Heavy and light chain edits in an antibody Fv against the acidic loop and neighboring helix of Lsr2

An acidic loop beside a helix poses a mixed problem for an antibody. The loop carries several negative charges around a single exposed leucine, and its glycines offer backbone but no side chain to grip. The helix next to it shows small residues, then a lysine and glutamates. A binder has to cover the greasy spot, live with the acids and find partners for charges of both signs. The target is Lsr2, a nucleoid-associated protein of Actinomycetes that binds DNA. Both the structures and the verdicts on binding described here are computed from predicted models; nothing has been measured.

Target sequence, Lsr2: MAQKVQVFLVDDLDGGEAEETVTFGLDGSVYEIDLSAGNAAKLREALTPFVEAARKAPAKASRGTGRRGSSRNAPSRERSAEIRAWAKAAGKPVNERGRIPAAIVAEYEAVKG

Starting Fv, heavy chain then light chain: VH: EVKLLESGPGLVAPSESLSITCTISGFSITKLAVSWIRQPPGKGLEWLGVIFIRGVTVFNSLFKSRLSITRDNSKSQVFLEMDSLQTDDTAMYYCAKIDGDEALDYWGQGTSVTVSS VL: EIVMTQSPKFMSTSIGDRVNITCKATQNLGKFLTWYQQKPGQSPQALIFLASKRHTGVPARFTGSGSGTDFTLTINNVKSEDLADYFCLQHANPEFTFGSGTKLEIK

This is the structural model for those sequences.
Amino acid sequence: MAQKVQVFLVDDLDGGEAEETVTFGLDGSVYEIDLSAGNAAKLREALTPFVEAARKAPAKASRGTGRRGSSRNAPSRERSAEIRAWAKAAGKPVNERGRIPAAIVAEYEAVKG
Amino acid sequence: EVKLLESGPGLVAPSESLSITCTISGFSITKLAVSWIRQPPGKGLEWLGVIFIRGVTVFNSLFKSRLSITRDNSKSQVFLEMDSLQTDDTAMYYCAKIDGDEALDYWGQGTSVTVSS
Amino acid sequence: EIVMTQSPKFMSTSIGDRVNITCKATQNLGKFLTWYQQKPGQSPQALIFLASKRHTGVPARFTGSGSGTDFTLTINNVKSEDLADYFCLQHANPEFTFGSGTKLEIK
């Protein structure tokens, strides 16, 4: 039997229609919240002065213990997990394991940079 | 279709407390955020605060020390309470549905509150 | 705190005229500004949301424009039923702020 499943995002604050999932962190915890454009803008505006004043935490890139043939240019396991989480939150197709498509990495770097 | 209906005491003596009820029908209260607004006679609109679907509240900072917003999911009701009323708290009081993009998209008809000795 | 300056406070116009009502904010709102119409004896009703989108059932003669700090509600071809108070509302911040209102009268 074929099924068609439609997923609607519901705004976690007011129950209206959400258009995106926003990921944010505080004190080592990572949160996801589904928000309308208006509520997402409120969250981002509220965080902006703190983000602009903050120092950026080091990327979780693996520093290879390699001796020769430098291996530091590849994304770390932790950075790859961040890119997968971002891609999943943005609704982009990404595998649970293996190499992340270069297009998705480029999109992540453009948004993050 | 969501419908909101306010009910309140009509007349309140100075220094007393106000309690207004917003009754919601046509939609689940657990999926609906509610704002309170008032309008003094012949004047503009004043936003008082909001209760979101998980119970978090935000208040207008000018009124924050006097306001409480709560709800009873089993009765489909949201309550506005205001302490220490004075004559300049005389107004029409409204509840409205709130949405991040459409703001206050559905309003009740309002209930009149007069603060007088 | 965001201060909303709405003008004019009072306007008298004729049927068929074009009316502009403005709201100016002290901070950038993006597009998070809503316009309301309040007819005598009634509660406010939403006209325009996200600065320029009409609510269901709102006639096309009502248009909204602007972004950031300067916003305009335009009523083309004013009709007698447009006699009302008009309010803008910023909802870019957690605390909402209304404009002071514009009373529109028909000559």

Residues are numbered sequentially along each chain, not by an antibody scheme. In the starting model, heavy A33, F52 and I53 pack around target L13 and D14, and the I53 backbone also hydrogen-bonds to the L13 backbone. Heavy R54 forms a salt bridge with target D12. Heavy G100 gives a backbone hydrogen bond to target D14, while heavy D99 sits near that same acid, like charge facing like. The side chain of heavy D101 hydrogen-bonds to the backbone of target A37 and G38, where the helix begins, and light F32 packs on A37, G38 and A41. Each candidate below is built on the current lead, which changes only when a candidate ranks better.

The first candidate carries heavy F52Y/D101Y. F52 packs on target L13 and D14, and D101 holds the backbone of A37 and G38. Computed binding goes down, and the start remains the current lead. Neither tyrosine is placed with confidence. A likely reason is that tyrosine at 101 is bulkier and lacks the carboxylate that made the hydrogen bonds, though the pair alone cannot say which edit does the harm.

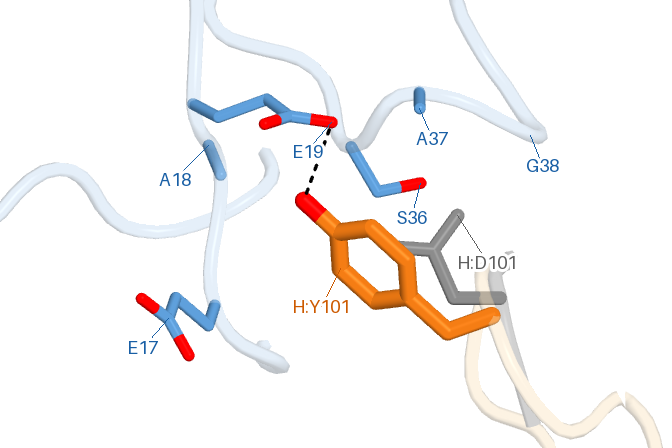
Heavy D101Y, old side chain gray and new one orange, with target residues E17, A18, E19, S36, A37 and G38 in blue. Throughout, dashed lines are the polar contacts of just the one model drawn; a bond that most other predictions lack is treated as absent in the text.

Next comes a single edit, light P94Q. The proline only grazes target K42. This candidate ranks better and becomes the current lead. The glutamine makes no steady contact of its own, so the contacts do not explain the gain.

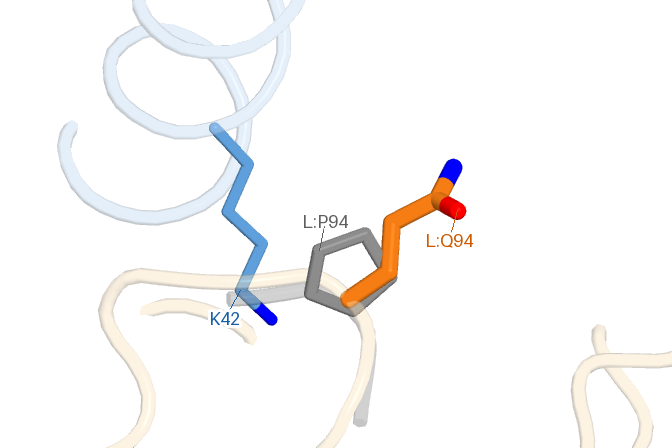
Light P94Q beside target K42.

Heavy F52Y now returns alone. In the current lead, F52 packs on target L13. The outcome is a tie, and the lead stays as it is. Y52 packs on L13 and also on D14, presumably because the ring that covers the leucine is kept. Since this edit is neutral by itself here, D101Y becomes the likelier culprit in the first candidate.

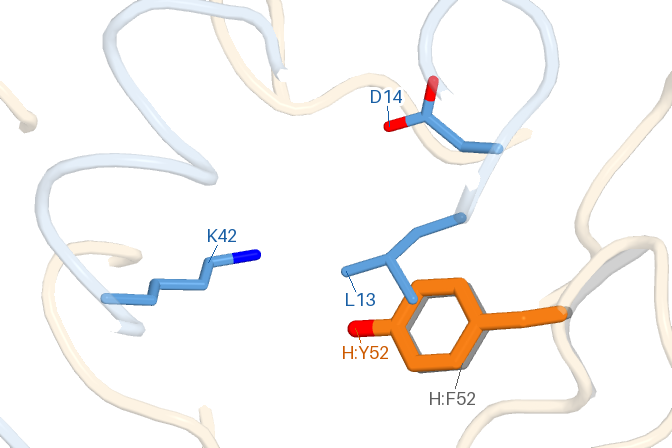
Heavy F52Y with target L13, D14 and K42.

Another candidate pairs heavy A33M/D99R. A33 packs on target D14, and D99 lies close to the same residue with matching negative charge. On paper, arginine should suit an acidic loop. Yet the candidate is expected to be a much weaker binder, and it is set aside. Neither new side chain has a reliable position in the model. Both are much larger than what they replace, so crowding may outweigh the favorable charge; the two effects are not separated.

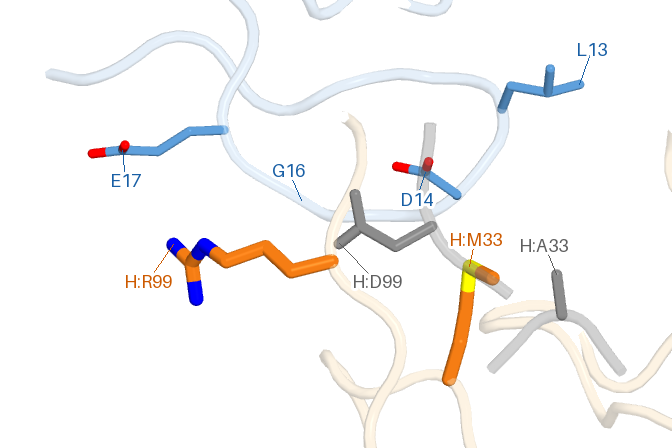
Heavy D99R and A33M with target L13, D14, G16 and E17.

Heavy R54L is then combined with light F32W. In the current lead R54 makes only slight contact with target D12, while F32 packs on A37, G38 and A41. Computed binding is essentially unchanged, and the lead is kept. L54 finds no steady partner, but W32 covers the same three helix residues as before. One aromatic ring probably substitutes for another here, and the arginine had little contact to lose.

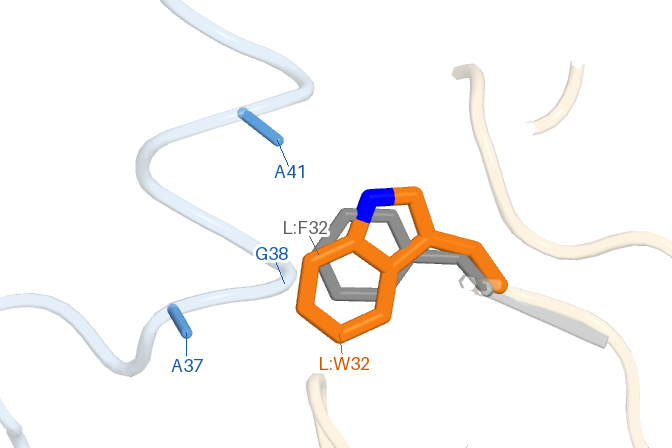
Light F32W with target A37, G38 and A41.

The next candidate joins heavy D101S to light N93H. D101 hydrogen-bonds to the backbone of target G38, and N93 lightly touches K42 and E45. It ranks worse, so the current lead stands. The model is unsure where either new residue sits. Serine is shorter than aspartate and uncharged, which may cost the hold on the helix start, but the histidine could share the blame.

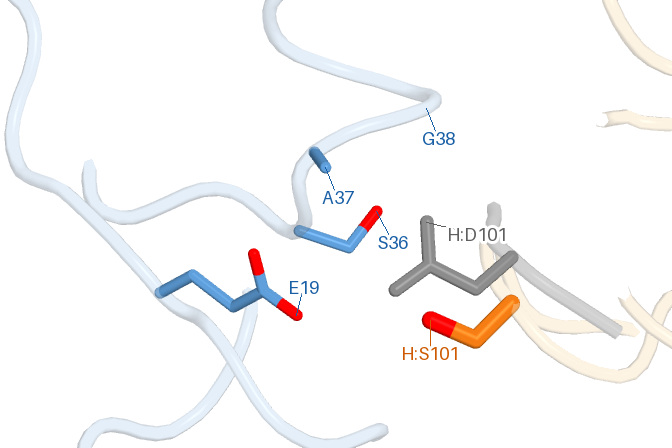
Heavy D101S with target E19, S36, A37 and G38.

Three edits arrive together in heavy I53V/light N93D/light F96Q. I53 packs on target D12, L13, D14 and G15 and pairs with L13 through its backbone; N93 brushes K42 and E45, and F96 brushes K42. This candidate is expected to be a weaker binder and is not carried forward. None of the three replacements settles into a dependable pose. Valine is smaller than isoleucine and may cover the loop less well, though no single edit can be held responsible.

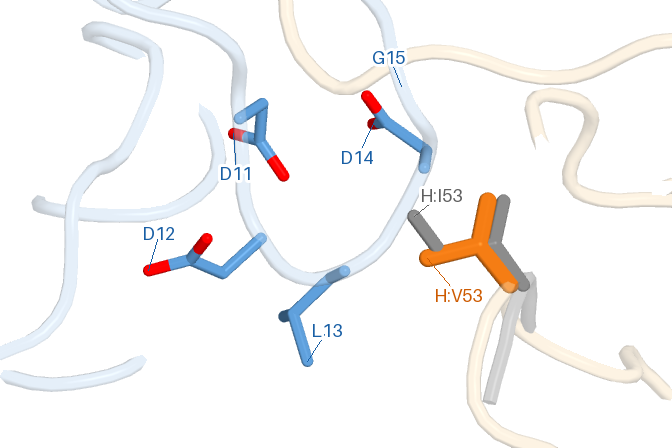
Heavy I53V with target D11, D12, L13, D14 and G15.

Position 53 changes again in heavy I53T/G100H/light N93S. I53 and N93 have the contacts just described, and heavy G100 supplies its backbone hydrogen bond to target D14. Here computed binding falls sharply, and the lead does not move. All three new residues are poorly defined in the model. Threonine puts a polar group where a greasy side chain covered L13, and histidine adds bulk where there was none; either could contribute.

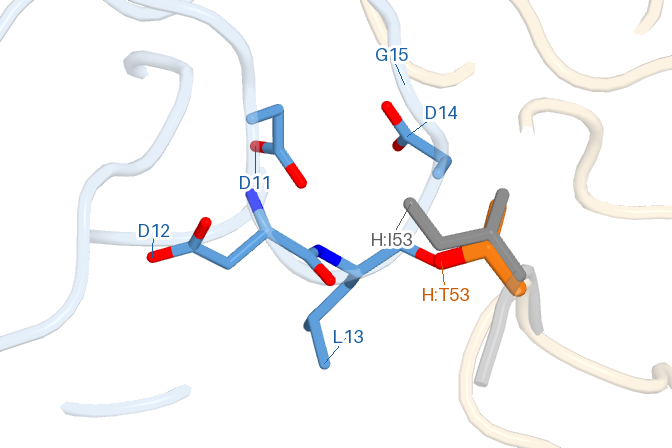
Heavy I53T, laid onto the earlier design's pose, with target D11, D12, L13, D14 and G15.

Heavy I53L tests the same position alone. The outgoing isoleucine has the same packing and backbone bond as before. The candidate ranks level with the current lead, which is retained. L53 keeps the backbone hydrogen bond to L13 and packs on L13 and D14, giving up D12 and G15. A nonpolar side chain of equal size apparently does nearly the same job.

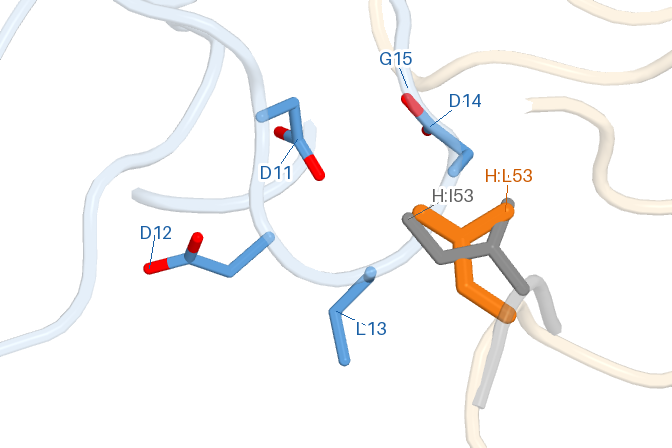
Heavy I53L with target D11, D12, L13, D14 and G15.

Heavy F52Y reappears, this time with light A92L. F52 packs on target L13, and A92 barely reaches K42. The pair ranks better and becomes the current lead. Y52 stays on L13, while L92 packs on A41 and E45. Elsewhere light Q27 gains a hydrogen bond to E45, the light H91 backbone gains one to K42, and light Q94 now packs on K42. As F52Y alone was neutral on this same lead, the larger nonpolar side chain at 92 is the likelier source of the gain.

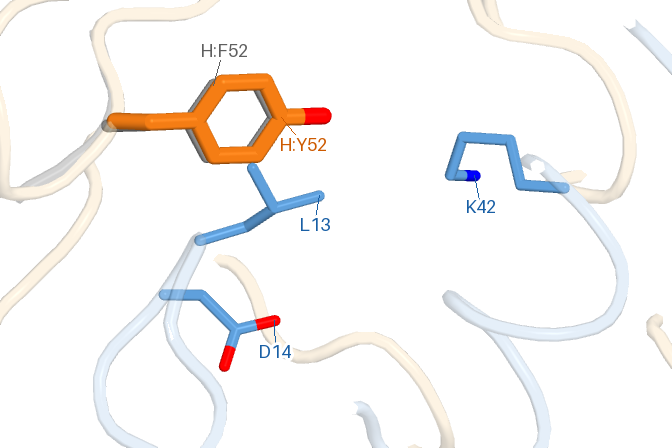
Heavy F52Y with target L13, D14 and K42.

The following candidate combines heavy R54K/A103G with light N93S. R54 has a faint contact with target D12, A103 has no steady one, and N93 lightly touches K42 and E45. Computed binding goes up, and all three edits are carried forward. K54 forms a salt bridge with D12, and the S93 backbone hydrogen-bonds to K42; G103 still touches nothing steadily. Opposite charges at 54 offer a plausible reason, but the gain belongs to the set.

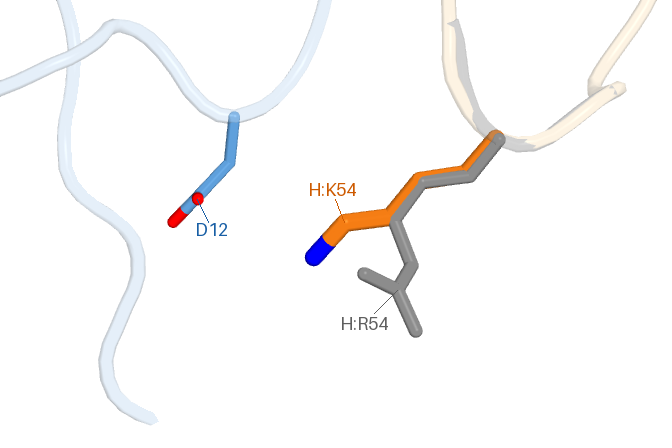
Heavy R54K with target D12.

Heavy V56N stands alone next. V56 has no steady target contact. No real change in predicted binding follows, and the current lead holds. N56 just grazes target L13, and a polar side chain probably gains little from a greasy neighbor.

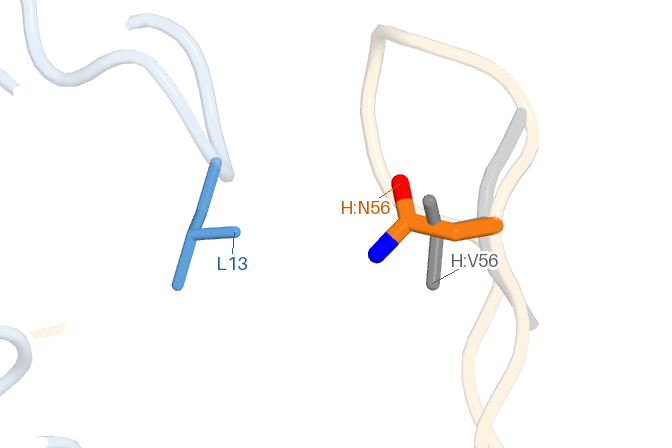
Heavy V56N with target L13.

Heavy A33D/Y52L alters two residues over the loop. A33 packs on target D14, and Y52 packs on L13. The candidate ranks far worse and is dropped. Neither new side chain can be placed reliably. Aspartate at 33 would bring a negative charge to an acid, a probable penalty, while leucine at 52 removes the ring; their shares cannot be told apart.

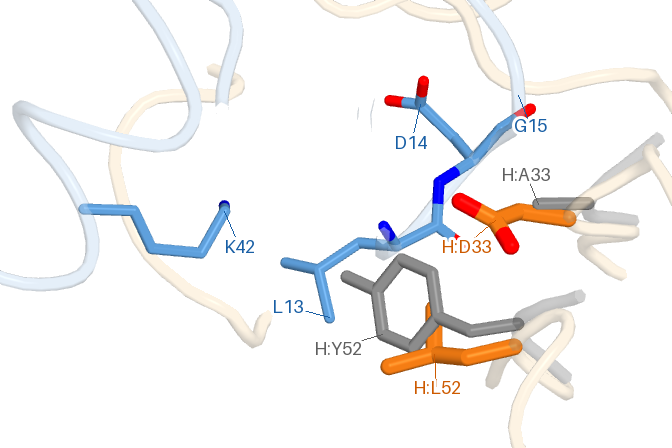
Heavy A33D and Y52L, laid onto the earlier design's pose, with target L13, D14, G15 and K42.

Heavy S28P/light F96E follows. S28 makes no steady contact, and F96 only skims target K42. This candidate is expected to be a stronger binder, and it becomes the current lead. E96 forms a salt bridge with K42, while P28 remains without a steady contact. There are losses too: heavy I53 no longer packs on G15, K54 loses its salt bridge with D12, and light H91 loses its backbone bond to K42. The new charge pair may compensate, though S28P is not tested separately.

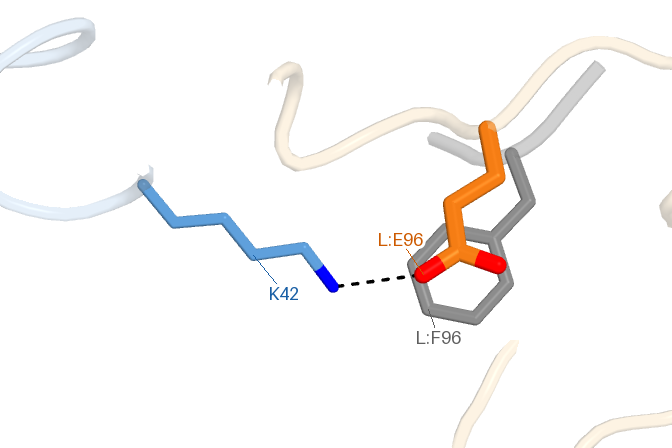
Light F96E with target K42.

Three heavy edits come next, V56N/I98A/D99H. V56 touches nothing steadily, I98 slightly touches target D14, and D99 sits near D14 with like charge. Predicted binding stays about level, and the lead is unchanged. N56 grazes L13, A98 still grazes D14, and H99 lightly meets D14, G16 and E17. The contacts of I53 with G15, K54 with D12 and H91 with K42 return, but D101 loses its bond to the A37 backbone. These gains and losses may roughly cancel.

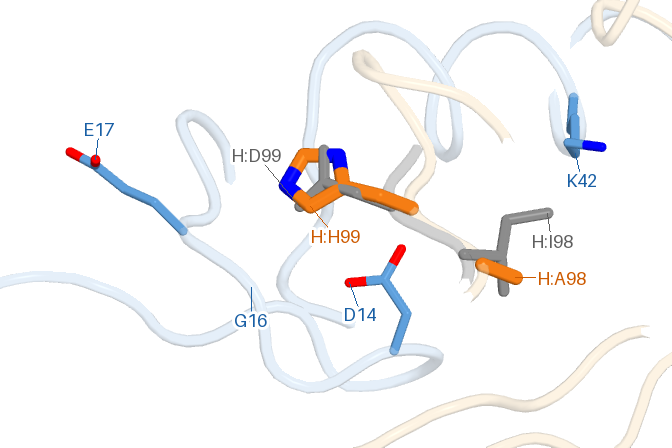
Heavy D99H and I98A with target D14, G16, E17 and K42.

Heavy G100P is paired with light F32Y. G100 makes its backbone hydrogen bond to target D14, and F32 packs on A37, G38 and A41. Computed binding drops steeply, and the candidate is discarded. Both replacements lack a trustworthy position. Proline has no backbone NH and is stiffer than glycine, so it is the readier suspect, but F32Y is not cleared.

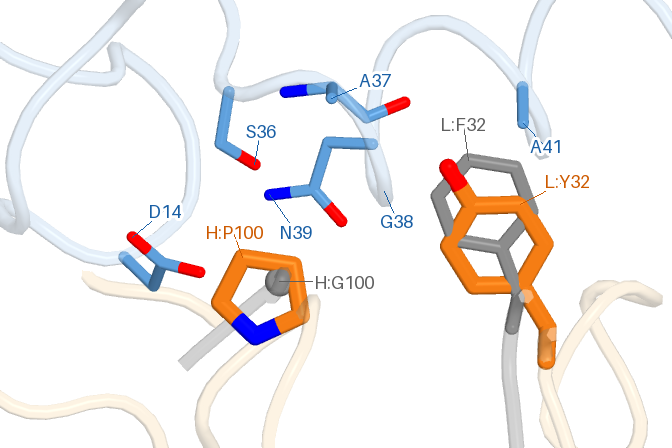
Heavy G100P and light F32Y with target D14, S36, A37, G38, N39 and A41.

Last comes heavy V56N/light G30K/light H55F. None of the three original residues has a steady target contact. The candidate ranks about even with the current lead, which is kept. N56 again grazes L13, while K30 and F55 reach nothing steadily. Heavy D101 loses its bond to A37 and light Q27 its bond to E45, without a clear change in rank. Edits this far from the target probably have little to offer.

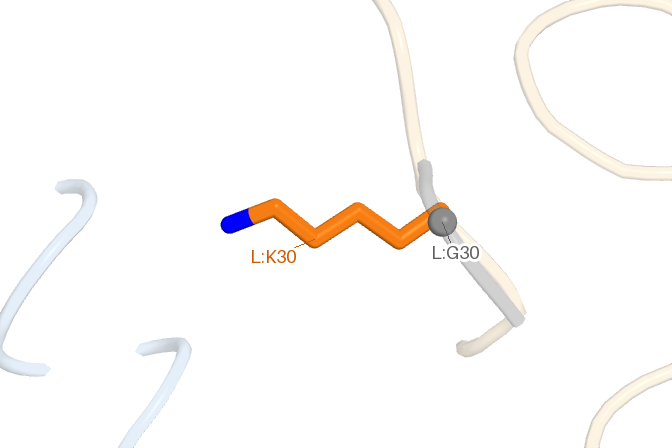
Light G30K, with no target residue close enough to be drawn.

The overall best is therefore the lead set by heavy S28P/light F96E. It ranks far better than the start, on an interface modelled with moderate confidence. It differs by heavy S28P, F52Y, R54K and A103G and light A92L, N93S, P94Q and F96E.

Final design, heavy chain then light chain: VH: EVKLLESGPGLVAPSESLSITCTISGFPITKLAVSWIRQPPGKGLEWLGVIYIKGVTVFNSLFKSRLSITRDNSKSQVFLEMDSLQTDDTAMYYCAKIDGDEGLDYWGQGTSVTVSS VL: EIVMTQSPKFMSTSIGDRVNITCKATQNLGKFLTWYQQKPGQSPQALIFLASKRHTGVPARFTGSGSGTDFTLTINNVKSEDLADYFCLQHLSQEETFGSGTKLEIK

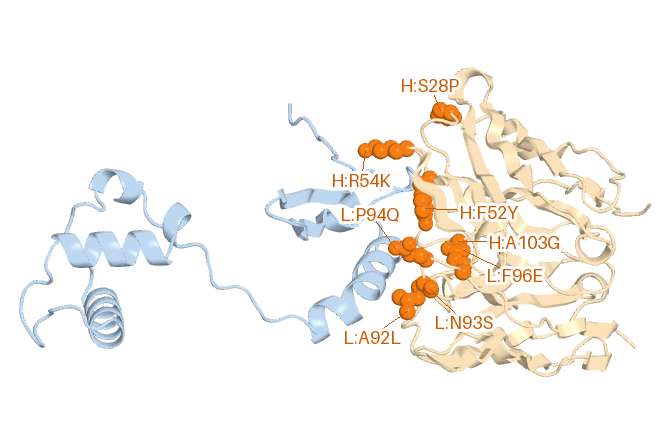
The whole final complex, with the target pale blue, the binder pale orange and the side chains that differ from the start as orange spheres.

What this target wants, as far as the predictions favor anything, is a nonpolar cover for the loop and well-placed polar partners around it. Over target L13, they favor an aromatic residue at heavy 52, with phenylalanine and tyrosine equivalent when compared alone, and isoleucine or leucine at heavy 53. Valine and threonine at 53 appear only in losing combinations. Heavy 33 is best left as small alanine, and heavy 100 as glycine; every candidate that changes either ranks far worse, always with another edit present. Heavy D101 should keep its acid for the start of the helix, since both replacements rank worse. Near D14, swapping heavy D99 for histidine is tolerated within a neutral set, while arginine appears in a steep loss, so positive charge alone is no guarantee.

On the light chain, the predictions favor an aromatic ring at 32, where tryptophan is tolerated and tyrosine remains in doubt, leucine at 92 against A41 and E45, and glutamate at 96 to pair with K42. Glutamine at 94 helps by itself for reasons the contacts leave open. Serine at 93 and lysine at heavy 54 belong to a winning set, though serine also appears in a losing one and the lysine's salt bridge with D12 comes and goes. Heavy 56 and light 30 and 55 offer little leverage. The main things to avoid are bulk against the loop at heavy 33 and 100, added negative charge beside D14, and loss of the acid at heavy 101.